# Fitting an antibody Fv to a YgiT-type zinc finger protein

The chemical problem at this site is a mixed surface. The target, a YgiT-type zinc finger domain-containing protein from Kurthia, presents a helix in which glutamates sit among aromatic and aliphatic side chains, alongside strands and loops bearing lysines and nonpolar groups. A binder has to cover the greasy parts without stranding the charges.

Target sequence: MICGTCACKKEKILTSKIYLTMNGELLVGDIPATFCECGIHVSYSVEMEIEDYINEKNNTVTGIVHLSYNEL

Starting Fv: VH: EVQLVQSGAEVKKPGESLRISCKGSGYEFDLFHIEWVRQMPGKGLEWMGDIYPLLSKTNYSPSFQGHVTISADKSISTAYLQWSSLKASDTAMYYCAREDYENKNLFAYWGQGTLVTVSS VL: DIVMTQTPLSLPVTPGEPASISCKSSQSLYFGLLGKQALTWYLQKPGQSPQLLIYWASNRASGVPDRFSGSGSGTDFTLKISRVEAEDVGVYYCQNQKSRPFTFGQGTKLEIK

Modelled complex:
Amino acid sequence: MICGTCACKKEKILTSKIYLTMNGELLVGDIPATFCECGIHVSYSVEMEIEDYINEKNNTVTGIVHLSYNEL
Amino acid sequence: EVQLVQSGAEVKKPGESLRISCKGSGYEFDLFHIEWVRQMPGKGLEWMGDIYPLLSKTNYSPSFQGHVTISADKSISTAYLQWSSLKASDTAMYYCAREDYENKNLFAYWGQGTLVTVSS
Amino acid sequence: DIVMTQTPLSLPVTPGEPASISCKSSQSLYFGLLGKQALTWYLQKPGQSPQLLIYWASNRASGVPDRFSGSGSGTDFTLKISRVEAEDVGVYYCQNQKSRPFTFGQGTKLEIK
């Protein structure tokens, strides 16, 4: 698989990201992504599913909550 | 280059089963959602559902939940749309689509369409 | 479900005249993680698959002439064609890509009068 930006080989990886919510933080693990010299890329459809979860749960997340992407 | 090639046109009778396919090439198939869109004759576009092949995770439009099954076979880079019992109202053009690699659009690449005709 | 409402549904135009199509959504299409409006426009010419015109409300897709422009935010979006040409005939759709289901507008049929 070739990156459309840098023309380098892309690799499949799992990544983690922290998302700020109104009253806390959501650590999302097991996020499907690709990696190349341009960095880590998470697709729009994956980011959209995470945003939907954040919007749905924003006022109930306090402190740091850990969640797997597979649980969304 | 990214390509989505769909299976050929189908002529069926009510009550018959059918599975149509969408074969992806030129990209890492399992990392991108495949979207299914129906267009009834003379009508607009309707999103039916999608699949994330990596996880075999499906989402259905409420209008199609329980009426069709979306699946994929990662080993041959192919997504499927299937009916267990066709109705005349299933007569339509069916498109598959895939998101842009660069996050521009969820329906950046379209298959050529599969015409399904269901008549007595 | 986000309801997408297009107006007009039929748009007869004389070549060289401007055209404008409105698309209204029942909910905001703002996609916060990317800071963009998740509204997409397509043209479906007779007998063809839909083709991308505008993504993220205002970005022209590759190969789309600059006479096409998109604008809007939140729930109100507009597609404009500064000077309609004969090749622009077909059905224009807006689509919600903010959240599932990814609903389409009813379509606007542009035709030469």

All structures and binding outcomes here are model outputs, and none has been measured. Numbering is sequential along each chain, not by an antibody scheme. Binder residues carry VH or VL, and unprefixed residues belong to the target.

## VL Tyr30Ile

VL Tyr30, in CDR-L1, only grazes Glu51. Assessed with isoleucine here, the candidate is predicted to perform about like the starting design, which remains the current lead. The isoleucine finds no lasting partner, so the ring probably contributes little.

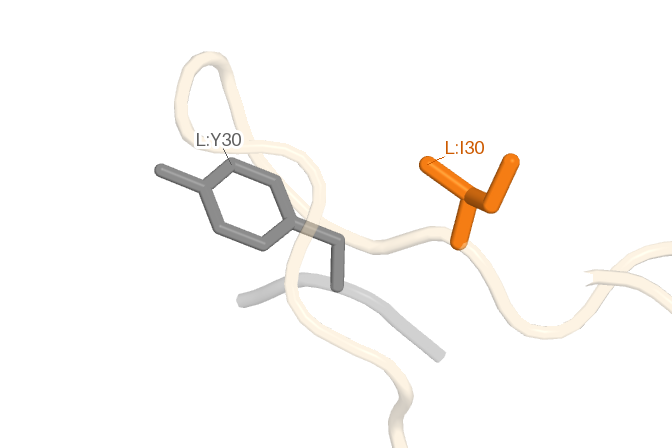
VL Tyr30Ile, with no target residue close enough to draw; close-ups show the old side chain in gray, the new in orange and target residues in blue. These views use one predicted model apiece and draw its polar contacts as dashes; the description keeps to bonds found in a majority of the models.

## VH Leu31Trp

VH Leu31, in CDR-H1, rests against Lys12. The mutation is predicted to stabilize the complex, and this candidate becomes the current lead. Tryptophan keeps Lys12, reaches Leu14, Pro32 and Ala33, and hydrogen-bonds to the Ala33 backbone. The indole seems to suit these strands because it combines a broad nonpolar face with an NH donor.

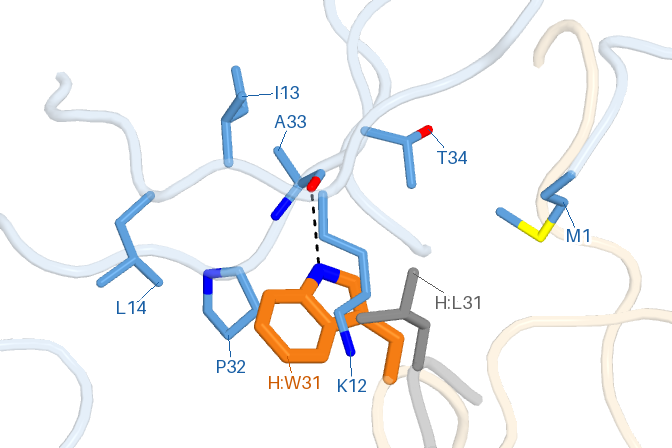
VH Leu31Trp with target Lys12, Leu14, Pro32 and Ala33.

## VH Leu55Arg

VH Leu55, in CDR-H2, lies against Tyr69 and Asn70. Arginine likely makes a far looser binder than the current lead. No reliable pose emerges, so I can only infer that a long, charged side chain is a poor substitute for leucine against the tyrosine ring.

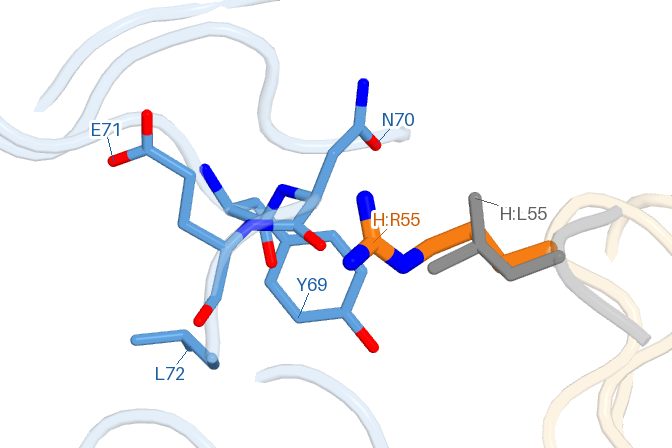
VH Leu55Arg laid onto the earlier design's pose, with target Tyr69, Asn70, Glu71 and Leu72.

## VH Glu99Ser

VH Glu99, in CDR-H3, hydrogen-bonds to Ser43, Ser45 and the backbone of Tyr44 and Ser45. With serine in place, the binder is predicted to underperform the current lead. Serine holds no stable contact, and CDR-H2 loses Pro32. It is probably too short to replace a carboxylate accepting hydrogen bonds at the start of the helix.

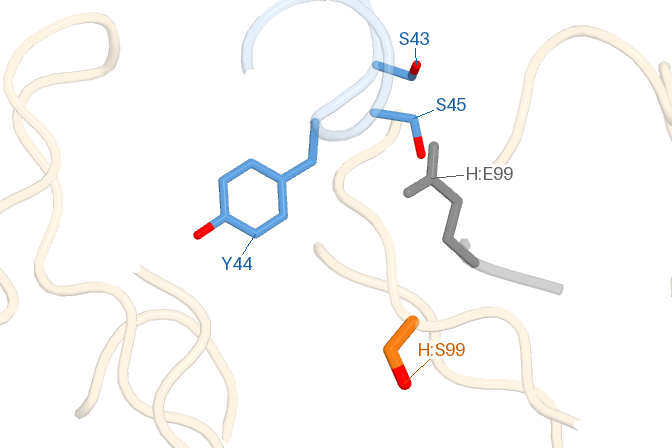
VH Glu99Ser with target Ser43, Tyr44 and Ser45.

## VL Gly32Gln

VL Gly32 makes only glancing contact with Glu51. The glutamine candidate is expected to perform much like the current lead and is not kept. It hydrogen-bonds to Glu51 through its backbone, as glycine does in the starting design, so the added side chain apparently offers little.

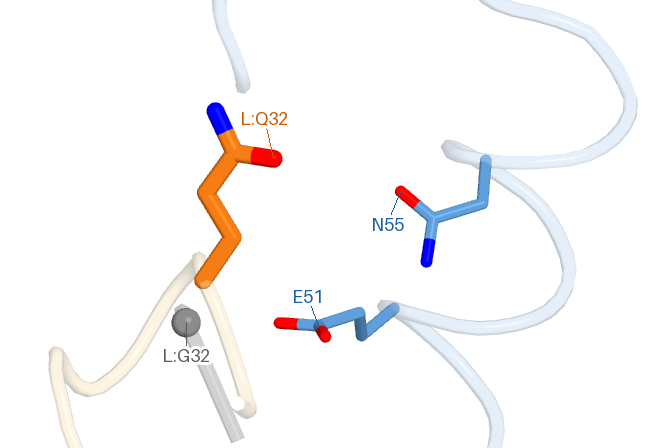
VL Gly32Gln with target Glu51 and Asn55.

## VH Leu106Phe

VH Leu106, in CDR-H3, leans on Tyr44. The computed effect of phenylalanine is to destabilize the complex. The ring touches Tyr44, Ser45 and Met48, but VH Glu99 loses its bond to Ser43 and VL Leu33 loses contacts with Glu47 and Glu51. The extra bulk may unsettle the fit, though similar losses also occur without penalty.

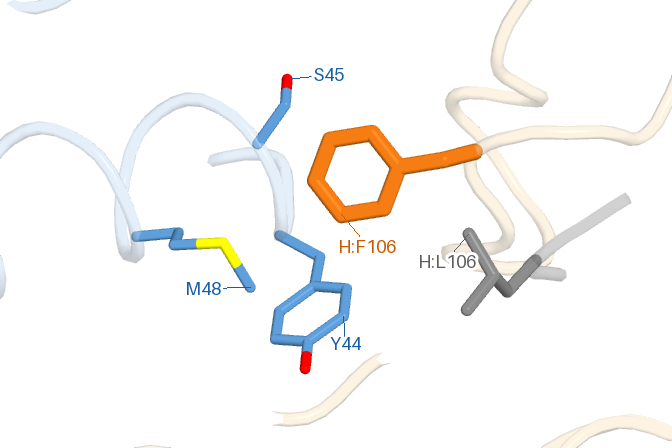
VH Leu106Phe, the old binder laid onto the new pose, with target Tyr44, Ser45 and Met48.

## VH Trp31Gln

VH Trp31 spans Lys12, Leu14, Pro32 and Ala33 and bonds to the Ala33 backbone. Glutamine is predicted to give a much looser binder than the current lead, and the model cannot place it with confidence. Glutamine can donate hydrogen bonds too, so what is missing is probably the nonpolar surface that both leucine and tryptophan supply.

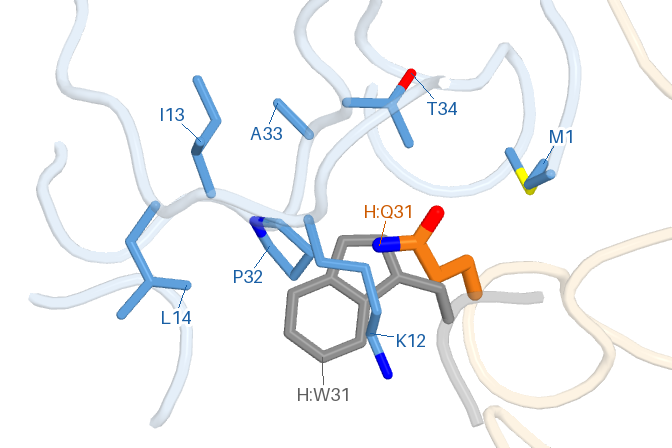
VH Trp31Gln with target Lys12, Leu14, Pro32 and Ala33.

## VL Phe102Tyr

VL Phe102, in CDR-L3, sits against Met48. With tyrosine there, predicted binding falls short of the current lead. The Met48 contact survives and nothing else visibly changes, so the contacts do not explain the loss. Burying an unpaired hydroxyl is one possible cost.

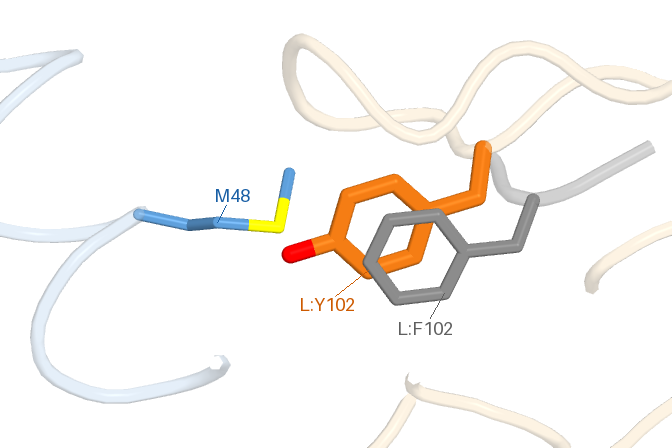
VL Phe102Tyr with target Met48.

## VH Asn103Thr

VH Asn103, in CDR-H3, has no persistent partner on the target. Assessed with threonine, the binder is predicted to perform about like the current lead, which stands. Threonine is equally unengaged. Neighboring VH Lys104 picks up Tyr44 and the Val42 backbone while other contacts lapse, apparently an even exchange.

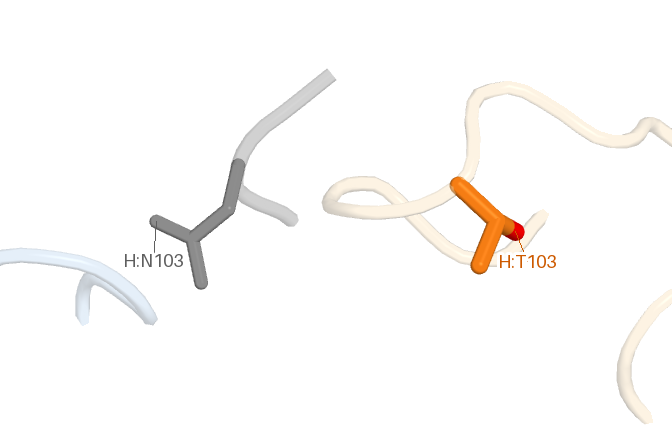
VH Asn103Thr, the old binder laid onto the new pose, with no target residue close enough to draw.

## VH Leu54Glu

VH Leu54, in CDR-H2, covers Pro32. Glutamate is predicted to destabilize the complex severely, and no trustworthy pose results. A proline ring offers a carboxylate neither a countercharge nor a donor, so the likely cost is stripping water from a charge while giving up a nonpolar contact.

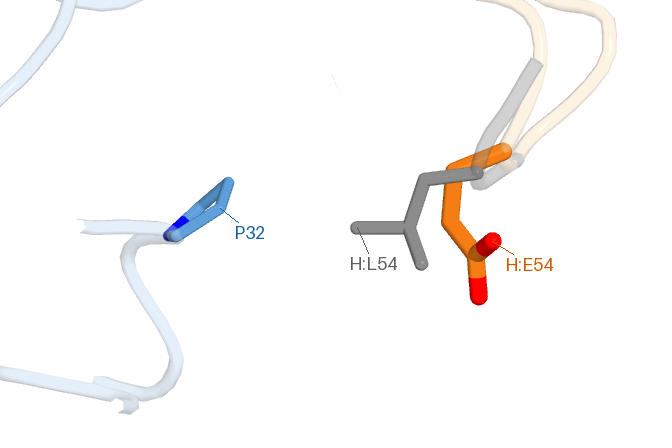
VH Leu54Glu with target Pro32.

## VL Leu34Tyr

VL Leu34, in CDR-L1, contacts Tyr44. Tyrosine likely makes a tighter binder, and this candidate, which retains VH Trp31, becomes the current lead. The ring lies against Tyr44 and Glu47, and the residue hydrogen-bonds to Glu47. Tyrosine plausibly fits because it can answer both an aromatic neighbor and a carboxylate.

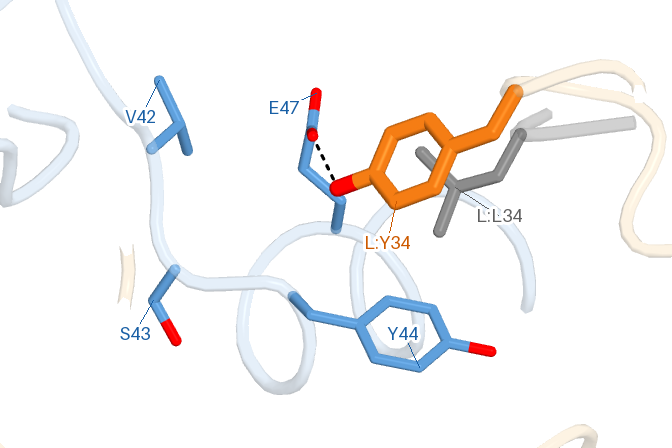
VL Leu34Tyr with target Val42, Ser43, Tyr44 and Glu47.

## VL Leu33Phe

VL Leu33 nestles among Tyr19, Glu47 and Glu51. With phenylalanine in place, the modelled binder roughly matches the current lead, so leucine stays. The ring meets the same residues, suggesting that either hydrophobe covers this patch adequately.

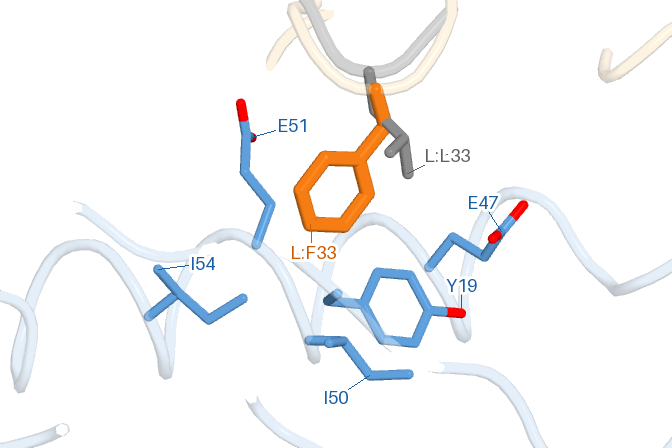
VL Leu33Phe with target Tyr19, Glu47, Ile50, Glu51 and Ile54.

## VH Leu54Asn

This mutation also replaces the leucine over Pro32. The asparagine candidate is predicted to underperform the current lead. Asparagine makes no durable contact, VH Tyr52 loses Val46, and VH Asp50 comes close to the like-charged Glu49. Since a neutral amide and a carboxylate both fare worse than leucine, the position probably needs nonpolar character.

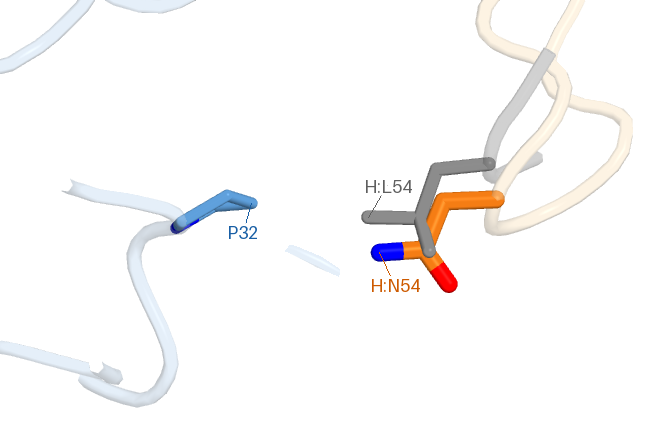
VH Leu54Asn with target Pro32.

## VH Tyr27Asp

VH Tyr27, in CDR-H1, just brushes Met1. Aspartate is predicted to stabilize the complex, and the candidate becomes the current lead, keeping VH Trp31 and VL Tyr34. VH Asp27 hydrogen-bonds to Lys12 through its backbone, and the salt bridge to Lys12 passes from VH Glu28 to VH Asp30. The gain may come from a resettled loop and added negative charge near the lysine, since the new carboxylate forms no salt bridge itself.

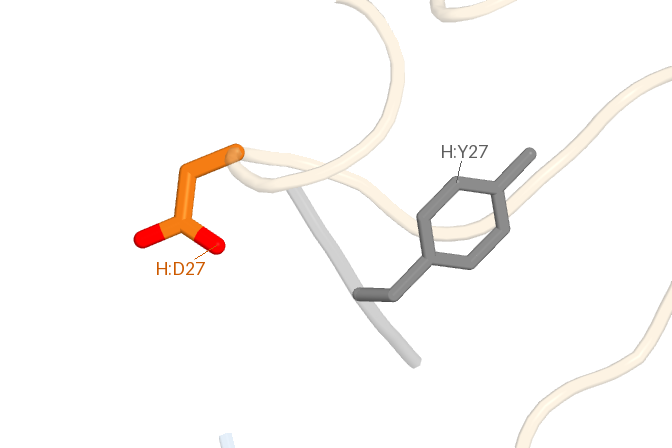
VH Tyr27Asp, the old binder laid onto the new pose, with no target residue close enough to draw.

## VL Lys98Arg

VL Lys98, in CDR-L3, skims Tyr44 and Met48. Arginine likely makes the binder neither appreciably tighter nor looser, and the current lead stands. Its contacts are just as marginal, as one might expect of a conservative exchange with no acidic partner.

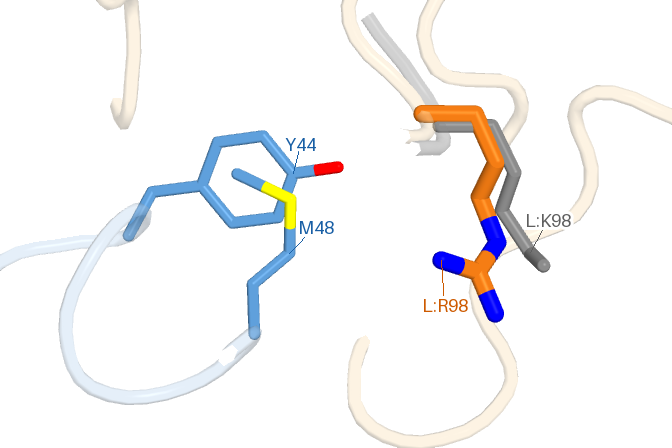
VL Lys98Arg with target Tyr44 and Met48.

## VH Phe32Val

VH Phe32, in CDR-H1, is only lightly in contact with Thr34. With valine in place, predicted binding is about level with the current lead, and the mutation is not kept. Valine does not engage the target. VH Glu28 gains a salt bridge to Lys10 while VH Trp31 loses Leu14, among other shifts that seem to cancel.

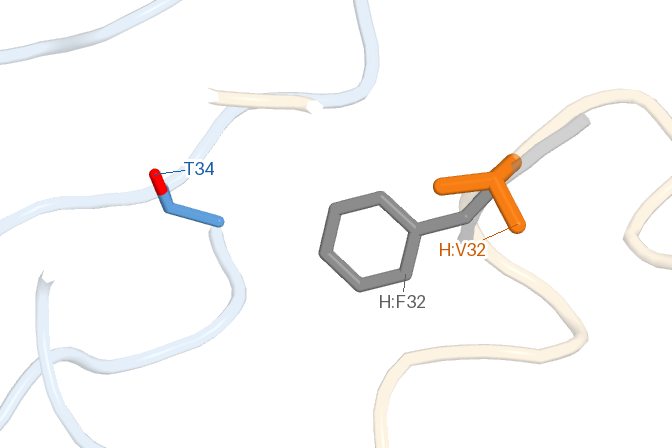
VH Phe32Val with target Thr34.

## The resulting design

The best design combines VH Leu31Trp, VL Leu34Tyr and VH Tyr27Asp. It is predicted to bind far better than the starting Fv, and its interface is modelled with confidence.

Final Fv: VH: EVQLVQSGAEVKKPGESLRISCKGSGDEFDWFHIEWVRQMPGKGLEWMGDIYPLLSKTNYSPSFQGHVTISADKSISTAYLQWSSLKASDTAMYYCAREDYENKNLFAYWGQGTLVTVSS VL: DIVMTQTPLSLPVTPGEPASISCKSSQSLYFGLYGKQALTWYLQKPGQSPQLLIYWASNRASGVPDRFSGSGSGTDFTLKISRVEAEDVGVYYCQNQKSRPFTFGQGTKLEIK

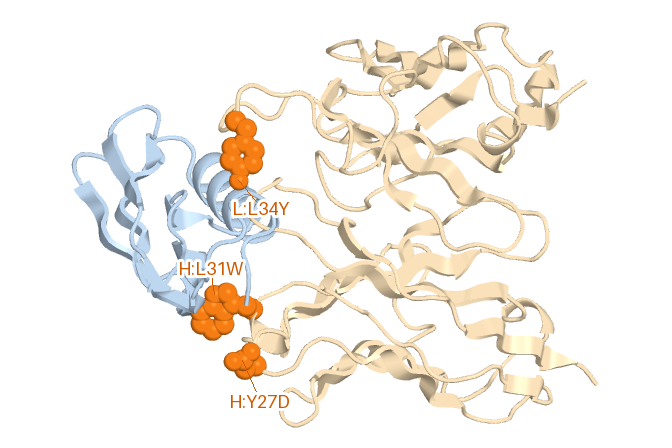
The whole final complex, with the target in pale blue, the binder in pale orange and side chains that differ from the start as orange spheres.

## What this target wants

On the strand side, the predictions favor nonpolar cover: tryptophan at VH 31, spanning Lys12, Leu14 and Pro32 and bonding to the Ala33 backbone, and leucine at VH 54 over Pro32. Nearby, they favor leucine at VH 55 against Tyr69, and an acidic CDR-H1, including aspartate at VH 27, facing Lys12.

Along the helix, they favor glutamate at VH 99 to reach Ser43, tyrosine at VL 34 for Tyr44 and Glu47, leucine at VH 106 against Tyr44, and phenylalanine at VL 102 against Met48. VL 33 accepts leucine or phenylalanine, while the substitutions tried at peripheral VL 30, VL 32, VL 98, VH 32 and VH 103 matter little.

The predictions argue against polar or charged replacements at VH 31, 54 and 55, against shortening VH Glu99, and against enlarging VH Leu106 or VL Phe102. Extra size appears to pay where it brings both nonpolar contact and a satisfied hydrogen bond.